Mutating a minibinder against an archaeal dephospho-CoA kinase

The target was the GTP-dependent dephospho-CoA kinase of a Thermoprotei archaeon.

Target sequence: MCIISKGEVLILTEKARSILKKPLGMLIPGSPRDVMQRISRIINVREPPKVVTVGDYVTYNCLSYGIHPSLSIVNGKTKRKPYRIDLDNVFDKILYVYNPPSMITWESCNAIREAFLMDINVLIKVHGEEDLLGIPAIYFAPLGSLVIYGQPGEGAVVIIVTEEEKNKILNIVRLMERRRLNE

Starting binder sequence: MAGPGEPTPEERALARAFNRAMKRGRERFRREMRRRRIRGERAARLRRRFKRALRRFTLYFLRLLADENLDVTEEEFSRILMRAIRELFAQ

In silico complex, binder last:
């Protein structure tokens, strides 16, 4: 089941935006230390096949506390990076995608899909905005994987990828506007 | 530890020290590779080992931020990275 075809984009609608204002998974509140300690315990118990981070701060926090994501999806702009530090050498492979605000592009989806096929740690650097890319991350992740994103001022959201979570993602995708960029 | 907002002056200073040591280390590694005329598969292996050393060095910096241990100087960072580089070429 494909969420997007080559040459297409998904565009955020008011209805989808309204649903996405709520956490897509379990909100873990607290300081970065408390949040990362809880996430570490979840990883130890569940042994997820992949651990995915979406966003710069959650990626930096995971790495700072000894959690090495299988895939991290971050903004490509250096001034958006915490502490202006480049993470390229922490990952085995770097991919670059274009993903405008309020959109999910085919190239972003394809890069995420390819990253899950690799047995190495991958960093996707996004020219544009990365916040909606949690949607394809959940959709393409192997069952049992963890997807983690930051909730500003509140902590982090953790999704354990199940069939049910993938079905919820498909419902959100159905509420987005599908547009073909050029024919 | 800074949240989603701006880094503190102390965190910025630590990051600057780290970045300067990183630049010096990368320059030293490139110089040693040229001086020793290392090419081919040997060069590929040494570059992979250097990347792993940079990985550990970067993770060390991130841990200093998490622990709020912000007093490390550029000279201290450089000493750590230069030692790792020397070990790569000593085998």
């Amino acid at each position: 089941m494909c969420i997007i075809s080559k040459g297409e984009v998904l565009i955020l609608t008011e209805k989808a935006r309204s649903i996405l204002k709520k956490p897509l998974g379990m909100l873990i509140p607290g300081s970065p230390r408390d949040v990362m300690q809880r996430i570490s315990r979840i990883i130890n118990v569940r042994e997820p096949p992949k651990v995915v981070t979406v966003g710069d701060y959650v990626t930096y926090n995971c790495l700072s506390y000894g959690i090495h994501p299988s895939l991290s999806i971050v903004n490509g702009k250096t001034k958006r990076k915490p502490y202006r530090i480049d993470l390229d050498n922490v990952f085995d492979k770097i991919l670059y995608v274009y993903n405008p605000p309020s959109m999910i592009t085919w190239e972003s989806c394809n890069a995420i899909r390819e990253a899950f096929l690799m047995d190495i740690n991958v960093l996707i650097k996004v020219h544009g905005e990365e916040d909606l890319l949690g949607i394809p991350a959940i959709y393409f992740a192997p069952l049992g994987s963890l997807v983690i994103y930051g909730q500003p001022g509140e902590g982090a959201v953790v999704i354990i990828v199940t069939e049910e979570e993938k079905n919820k993602i498909l419902n959100i995708v159905r509420l987005m506007e599908r547009r073909r960029l050029n024919e | 530890m800074a949240g989603p907002g701006e880094p503190t002056p102390e965190e910025r200073a630590l990051a600057r020290a780290f970045n300067r040591a990183m630049k010096r280390g990368r320059e030293r590694f490139r110089r040693e590779m040229r001086r020793r005329r290392i090419r081919g598969e040997r060069a590929a292996r040494l570059r992979r080992r250097f990347k792993r050393a940079l990985r550990r060095f970067t993770l060390y910096f991130l841990r200093l931020l998490a622990d709020e241990n912000l007093d490390v100087t550029e000279e201290e960072f450089s000493r750590i990275l230069m030692r790792a580089i020397r070990e790569l070429f000593a085998q």

All structures and binding outcomes here were predicted, and none was tested by experiment.

The first candidate, L59V/R63A/L65R, was predicted to perform far worse than its parent, the starting design. In the binder's second helix, Leu59 had rested against target Leu63 and Val90, and the shorter valine held neither. Binder Arg65 hydrogen-bonded to target Tyr60 but gave up the leucine's packing on target Tyr83, while position 63 only grazed the target either way. The binder shifted, perhaps because the new polar contact could not replace the lost hydrophobic ones.

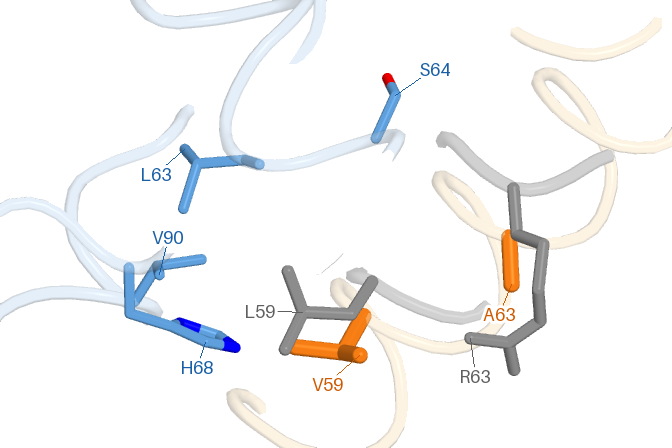
L59V/R63A near target Leu63, Ser64, His68 and Val90, with old side chains in gray, new ones in orange and target residues in blue. Only one of the repeated predictions is pictured each time, with dashes for its possible hydrogen bonds; a bond that most other predictions lack is treated as absent in the text.

The R47K/A90E mutations left predicted affinity about the same, and the parent was kept. Neither binder position had a lasting contact with the target before or after, which probably explains why even an added charge was tolerated.

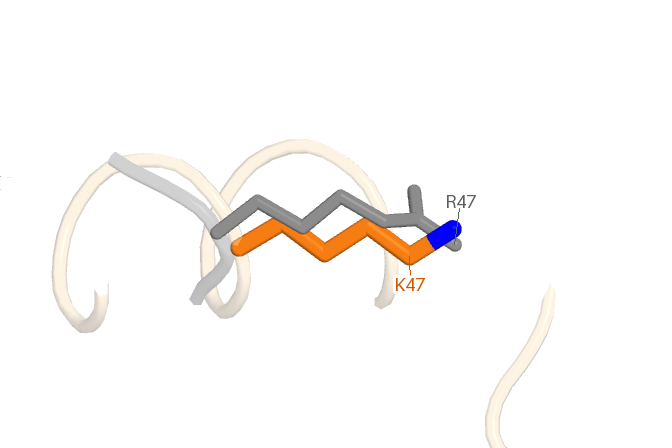
R47K, with no target residue near enough to be drawn.

After A15Y/K51R/L62M, the modelled interface was far less stable, and the binder could not be placed reliably. In the parent, Leu62 lay against target Tyr60, Leu63 and Ser64, Lys51 hydrogen-bonded to the backbone of target Asp88 and Phe91, and Ala15 in the first helix brushed target Tyr83 and Ile85. A flexible methionine may have filled the leucine's site poorly, or the tyrosine may have crowded its neighbours.

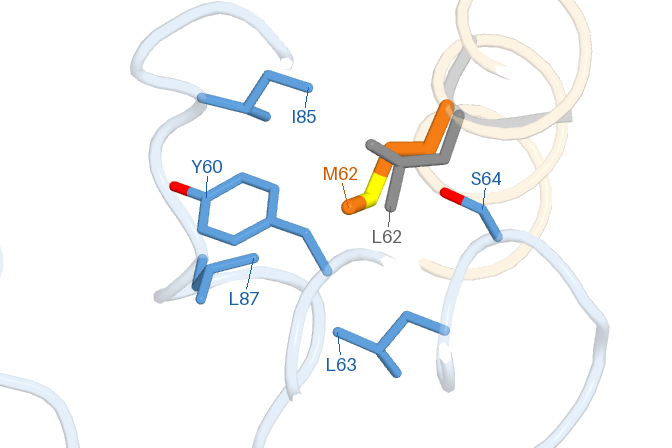
L62M among target Tyr60, Leu63, Ser64, Ile85 and Leu87.

With R55K/T58N/R63N in the binder, the complex was expected to be much less stable, and no convincing pose emerged. Binder Arg55 had formed a salt bridge with target Asp92, hydrogen-bonded to the backbone of target Asn89 and Val90, and packed against that valine. Lysine keeps the charge but lacks the broad guanidinium group that can serve several partners. Binder Thr58 had leaned on the same valine, and asparagine has no methyl group to offer it. Either loss could have mattered.

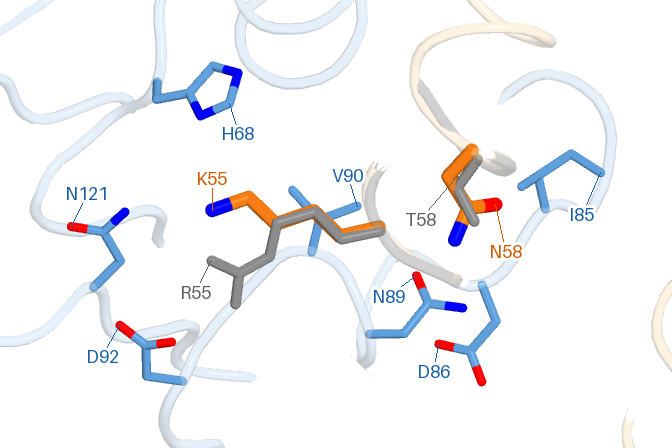
R55K/T58N laid onto the parent's pose, near target His68, Ile85, Asp86, Asn89, Val90, Asp92 and Asn121.

The P7A/L54I candidate underperformed the parent in the prediction. In the binder's N-terminal loop, Pro7 had packed against target Tyr83, whereas alanine only skimmed target Pro82. Binder Ile54 still met target Asn89, as leucine had, and binder Thr58 joined it there. However, hydrogen bonds from binder Gly5, Arg55 and Ala66 to target Tyr57, Asn89 and Arg33, respectively, were lost, suggesting that small changes in shape were felt across the interface.

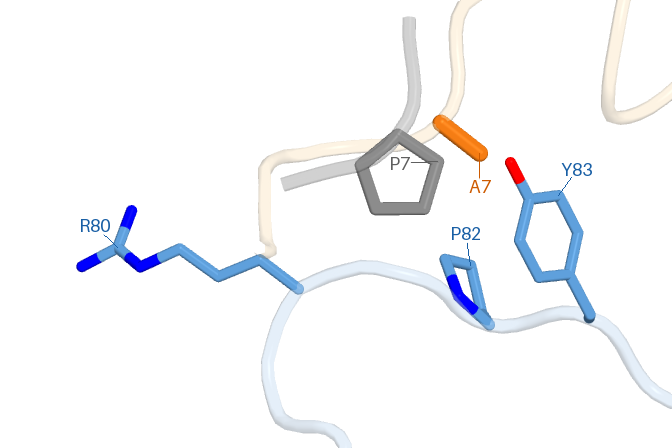
P7A beside target Arg80, Pro82 and Tyr83.

The A2M/F18L/R55Y mutations severely compromised predicted affinity and left the binding mode uncertain. Tyrosine could not reproduce the salt bridge from binder Arg55 to target Asp92, and leucine offered less surface than binder Phe18 had laid against target Ile85. Both seem likelier causes than replacing binder Ala2, which had scarcely reached target Tyr83.

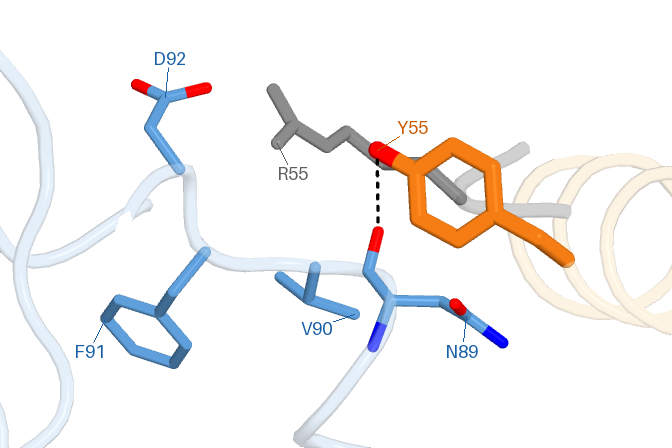
R55Y beside target Asn89, Val90, Phe91 and Asp92.

The interface after N19F/T58F/L62Y was computed to be far less stable, with no trustworthy placement of the binder. Aromatic rings replaced binder Asn19, at the edge of target Arg84 and Ile85, and binder Thr58 and Leu62, both already seated against the target. There may simply have been no room for that much bulk.

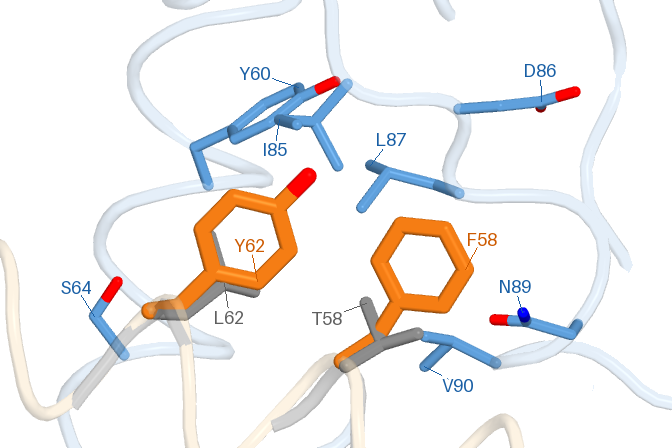
T58F/L62Y laid onto the parent's pose, near target Tyr60, Ser64, Ile85, Asp86, Leu87, Asn89 and Val90.

Once the binder acquired M1Q/L54Y/L62H, the predicted complex was much less stable and had no well-defined arrangement. Binder Met1 had packed against target Pro32, and binder Leu54 against target Asn89. Histidine at binder position 62 put a polar ring where leucine had met target Tyr60 and Leu63. Each mutation made a packing side chain more polar, a plausible cost, though their effects could not be separated.

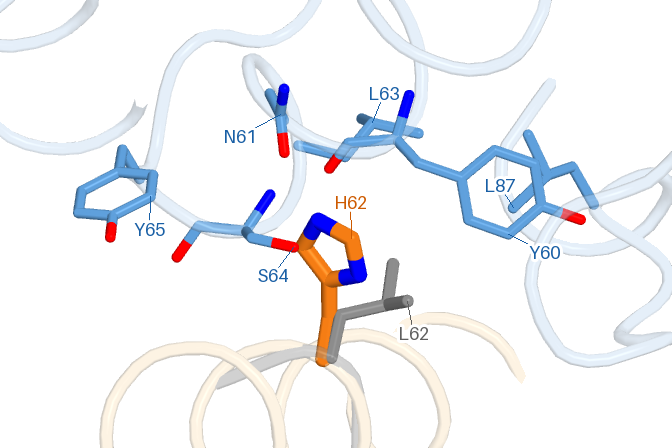
L62H laid onto the parent's pose, near target Tyr60, Asn61, Leu63, Ser64, Tyr65 and Leu87.

The T58H/A66S candidate was predicted to fall far short of the parent, and its pose was unresolved. Binder Ala66 had nestled against target Tyr65 while its backbone hydrogen-bonded to target Arg33. Serine could in principle keep that bond, but brings a hydroxyl to the packing surface. Histidine, in turn, may have been too large for the place binder Thr58 occupied against target Val90.

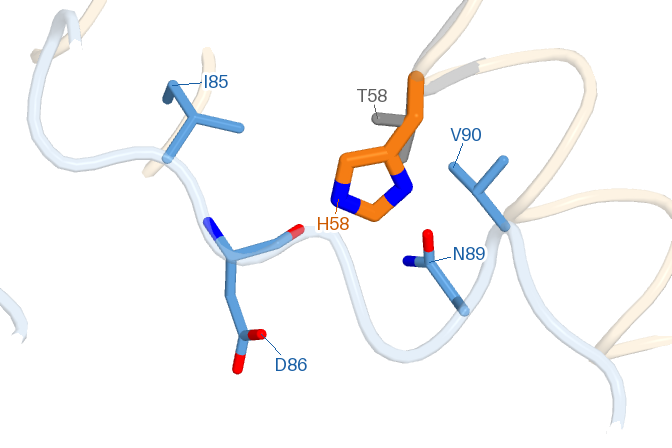
T58H laid onto the parent's pose, near target Ile85, Asp86, Asn89 and Val90.

The T58D/R63Q/D67E mutations sharply reduced computed affinity, again without a dependable pose. Binder Arg63 and Asp67 had made only glancing contact with target Ser64 and Arg33, respectively. Suspicion therefore falls on binder Asp58, which would put a charge that is costly to bury against the hydrophobic target Val90, although this mutation was not tested alone.

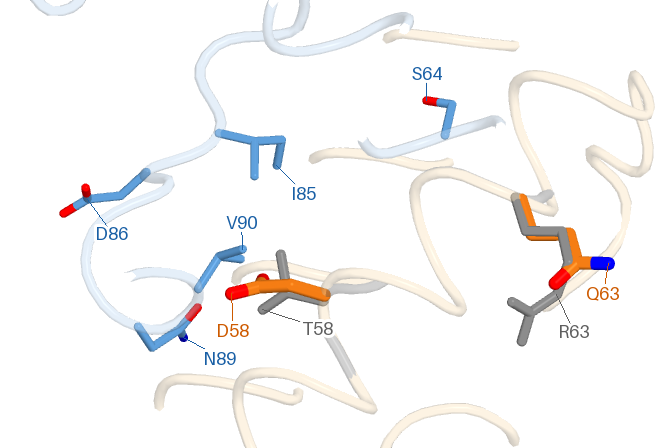
T58D/R63Q laid onto the parent's pose, near target Ser64, Ile85, Asp86, Asn89 and Val90.

After R16Q/T58S/R63Q, the modelled interface was far less stable. Binder positions 16 and 63 made little or no contact before or after, but Ser58 lost the threonine's hold on target Val90 and merely brushed target Ile85 and Asn89. The binder moved, its Leu62 picking up target Ile85 while its Gly5 and Arg55 lost hydrogen bonds to target Tyr57 and Asn89. Since serine is threonine without the methyl group, that group may have helped seat the helix.

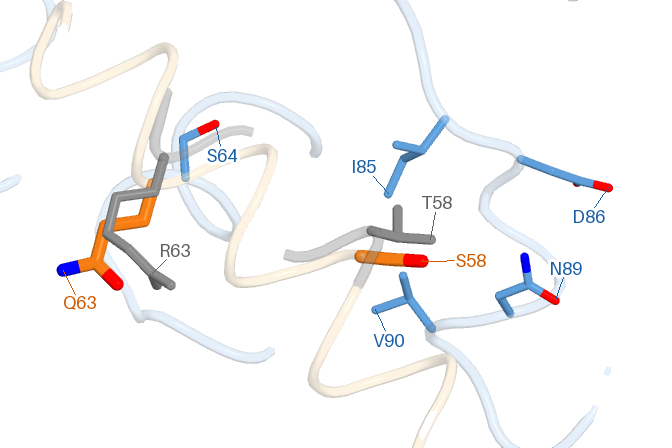
T58S/R63Q near target Ser64, Ile85, Asp86, Asn89 and Val90.

With P4L/E6P/P7Y in the binder's N-terminal loop, the complex was expected to be more stable, and this candidate became the parent. Binder Pro4 had contacted target Tyr57, whereas Leu4 reached a largely hydrophobic pocket formed by target Pro32, Met36, Val58, Asn61, Gly155 and Ala156. Binder Pro6 took over the packing on target Tyr57, where glutamate had made no lasting contact, and binder Tyr7 lay against target Tyr57 and Tyr60 instead of Tyr83.

The pose shifted, bringing binder Arg12 and Arg16 onto target Tyr83, with Arg16 also meeting target Pro82. Together these gains apparently outweighed the lost contacts of binder Gly5, Glu11 and Leu59 with target Tyr57, Tyr83 and Leu63, respectively.

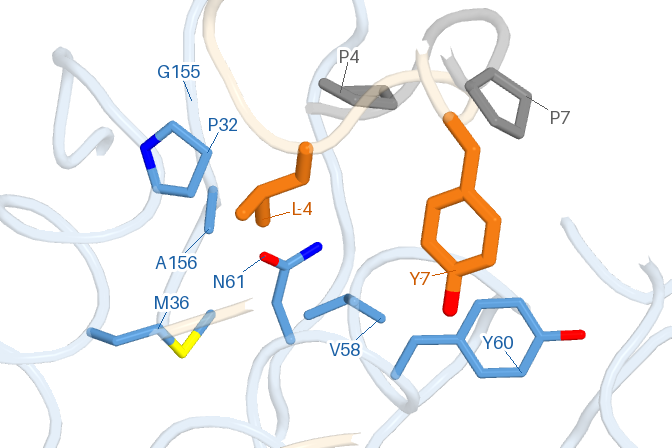
P4L/P7Y with the old binder laid onto the new pose, near target Pro32, Met36, Val58, Tyr60, Asn61, Gly155 and Ala156.

The M1S/S78E candidate was predicted to outperform this parent and replaced it. Binder Met1 no longer had a stable contact, and serine lightly touched target Ser31 and Pro32. Position 78, in the binder's third helix, had no lasting contact either way. Binder Leu59 regained its packing on target Leu63, but the contacts at the mutated sites do not really explain the gain.

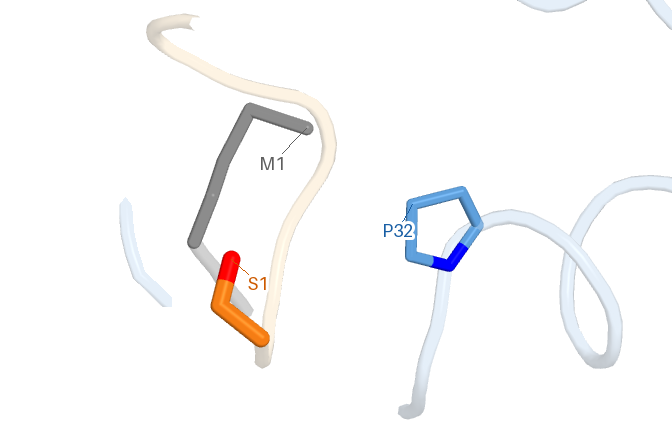
M1S beside target Pro32.

The Y7F/R16S/N19E mutations greatly weakened predicted affinity and were not kept. Binder Phe7 left target Tyr57 and Tyr60 and only grazed target Arg84. Binder Ser16 lost the arginine's packing on target Pro82 and Tyr83. Binder Asn19 had by now been hydrogen-bonding to the backbone of target Pro82 and Arg84, and glutamate, which lacks the amide donor, did not keep those bonds. In the shifted pose, binder Leu4 lost target Pro32 and Met36, and binder Gly3 its backbone bond to target Gly30. New contacts from binder Arg26 and Leu62 apparently could not offset loosening both the loop and the first helix.

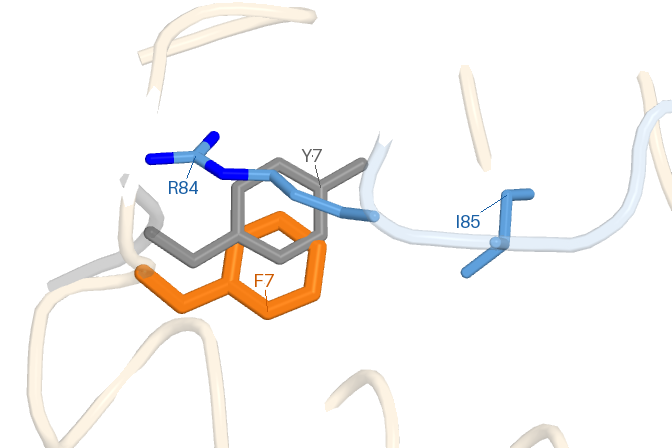
Y7F with the old binder laid onto the new pose, near target Arg84 and Ile85.

The interface after S1Q/R12M was predicted to be about as stable as before, so the parent stayed. Binder Gln1 remained at the fringe of target Gly30, Ser31 and Pro32. Binder Met12 packed against target Tyr83 as arginine had, suggesting that this contact relied more on a long side chain than on charge.

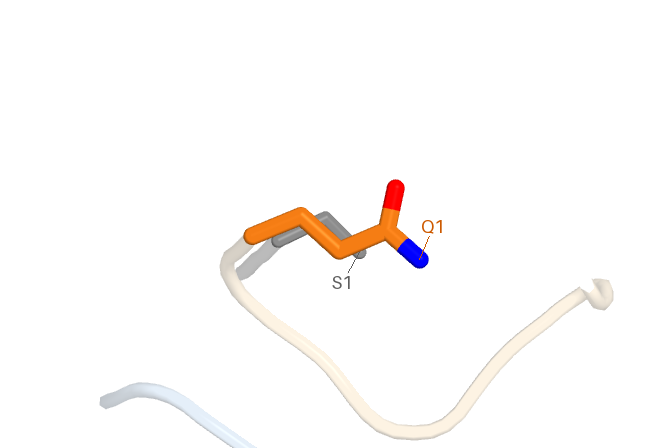
S1Q, with no target residue near enough to be drawn.

The best design overall carried M1S/P4L/E6P/P7Y/S78E. It was predicted to be far better than the start, with a confidently modelled interface.

Final binder sequence: SAGLGPYTPEERALARAFNRAMKRGRERFRREMRRRRIRGERAARLRRRFKRALRRFTLYFLRLLADENLDVTEEEFERILMRAIRELFAQ

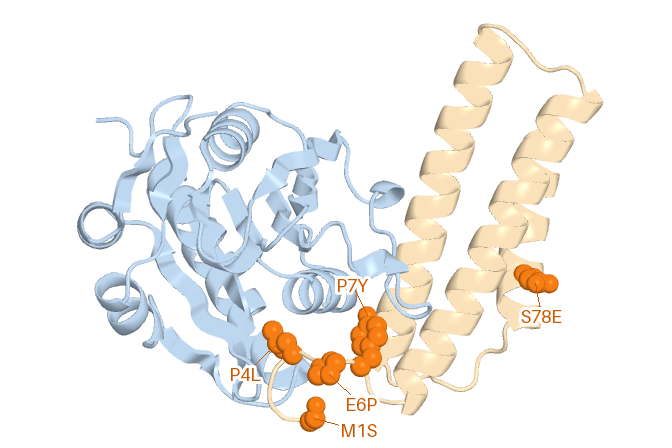
The whole final complex, with the target in pale blue, the binder in pale orange and side chains that differ from the start as orange spheres.

The predictions favored a binder whose N-terminal loop packed closely on the target: an aliphatic Leu4 in the pocket around target Met36 and Val58, with Pro6 on target Tyr57 and an aromatic Tyr7 on target Tyr57 and Tyr60. These arrived together, so they share the credit. In the binder's first helix, the favored arrangement had long side chains at positions 12 and 16 over target Tyr83, Phe18 on target Ile85, and the amide of Asn19 bonded to the target backbone.

In the binder's second helix, the predictions favored keeping Arg55 for target Asp92 and the nearby backbone, a compact, methyl-bearing Thr58 against target Val90, and leucines at 59 and 62 around target Leu63. Every candidate that altered one of these fared far worse, though always alongside other mutations. The changes to avoid therefore appear to be adding bulk or charge at 58, placing rings or methionine at 62, trimming 58 or 59, and replacing Arg55. Binder positions 47 and 90, off the interface, tolerated the changes tried.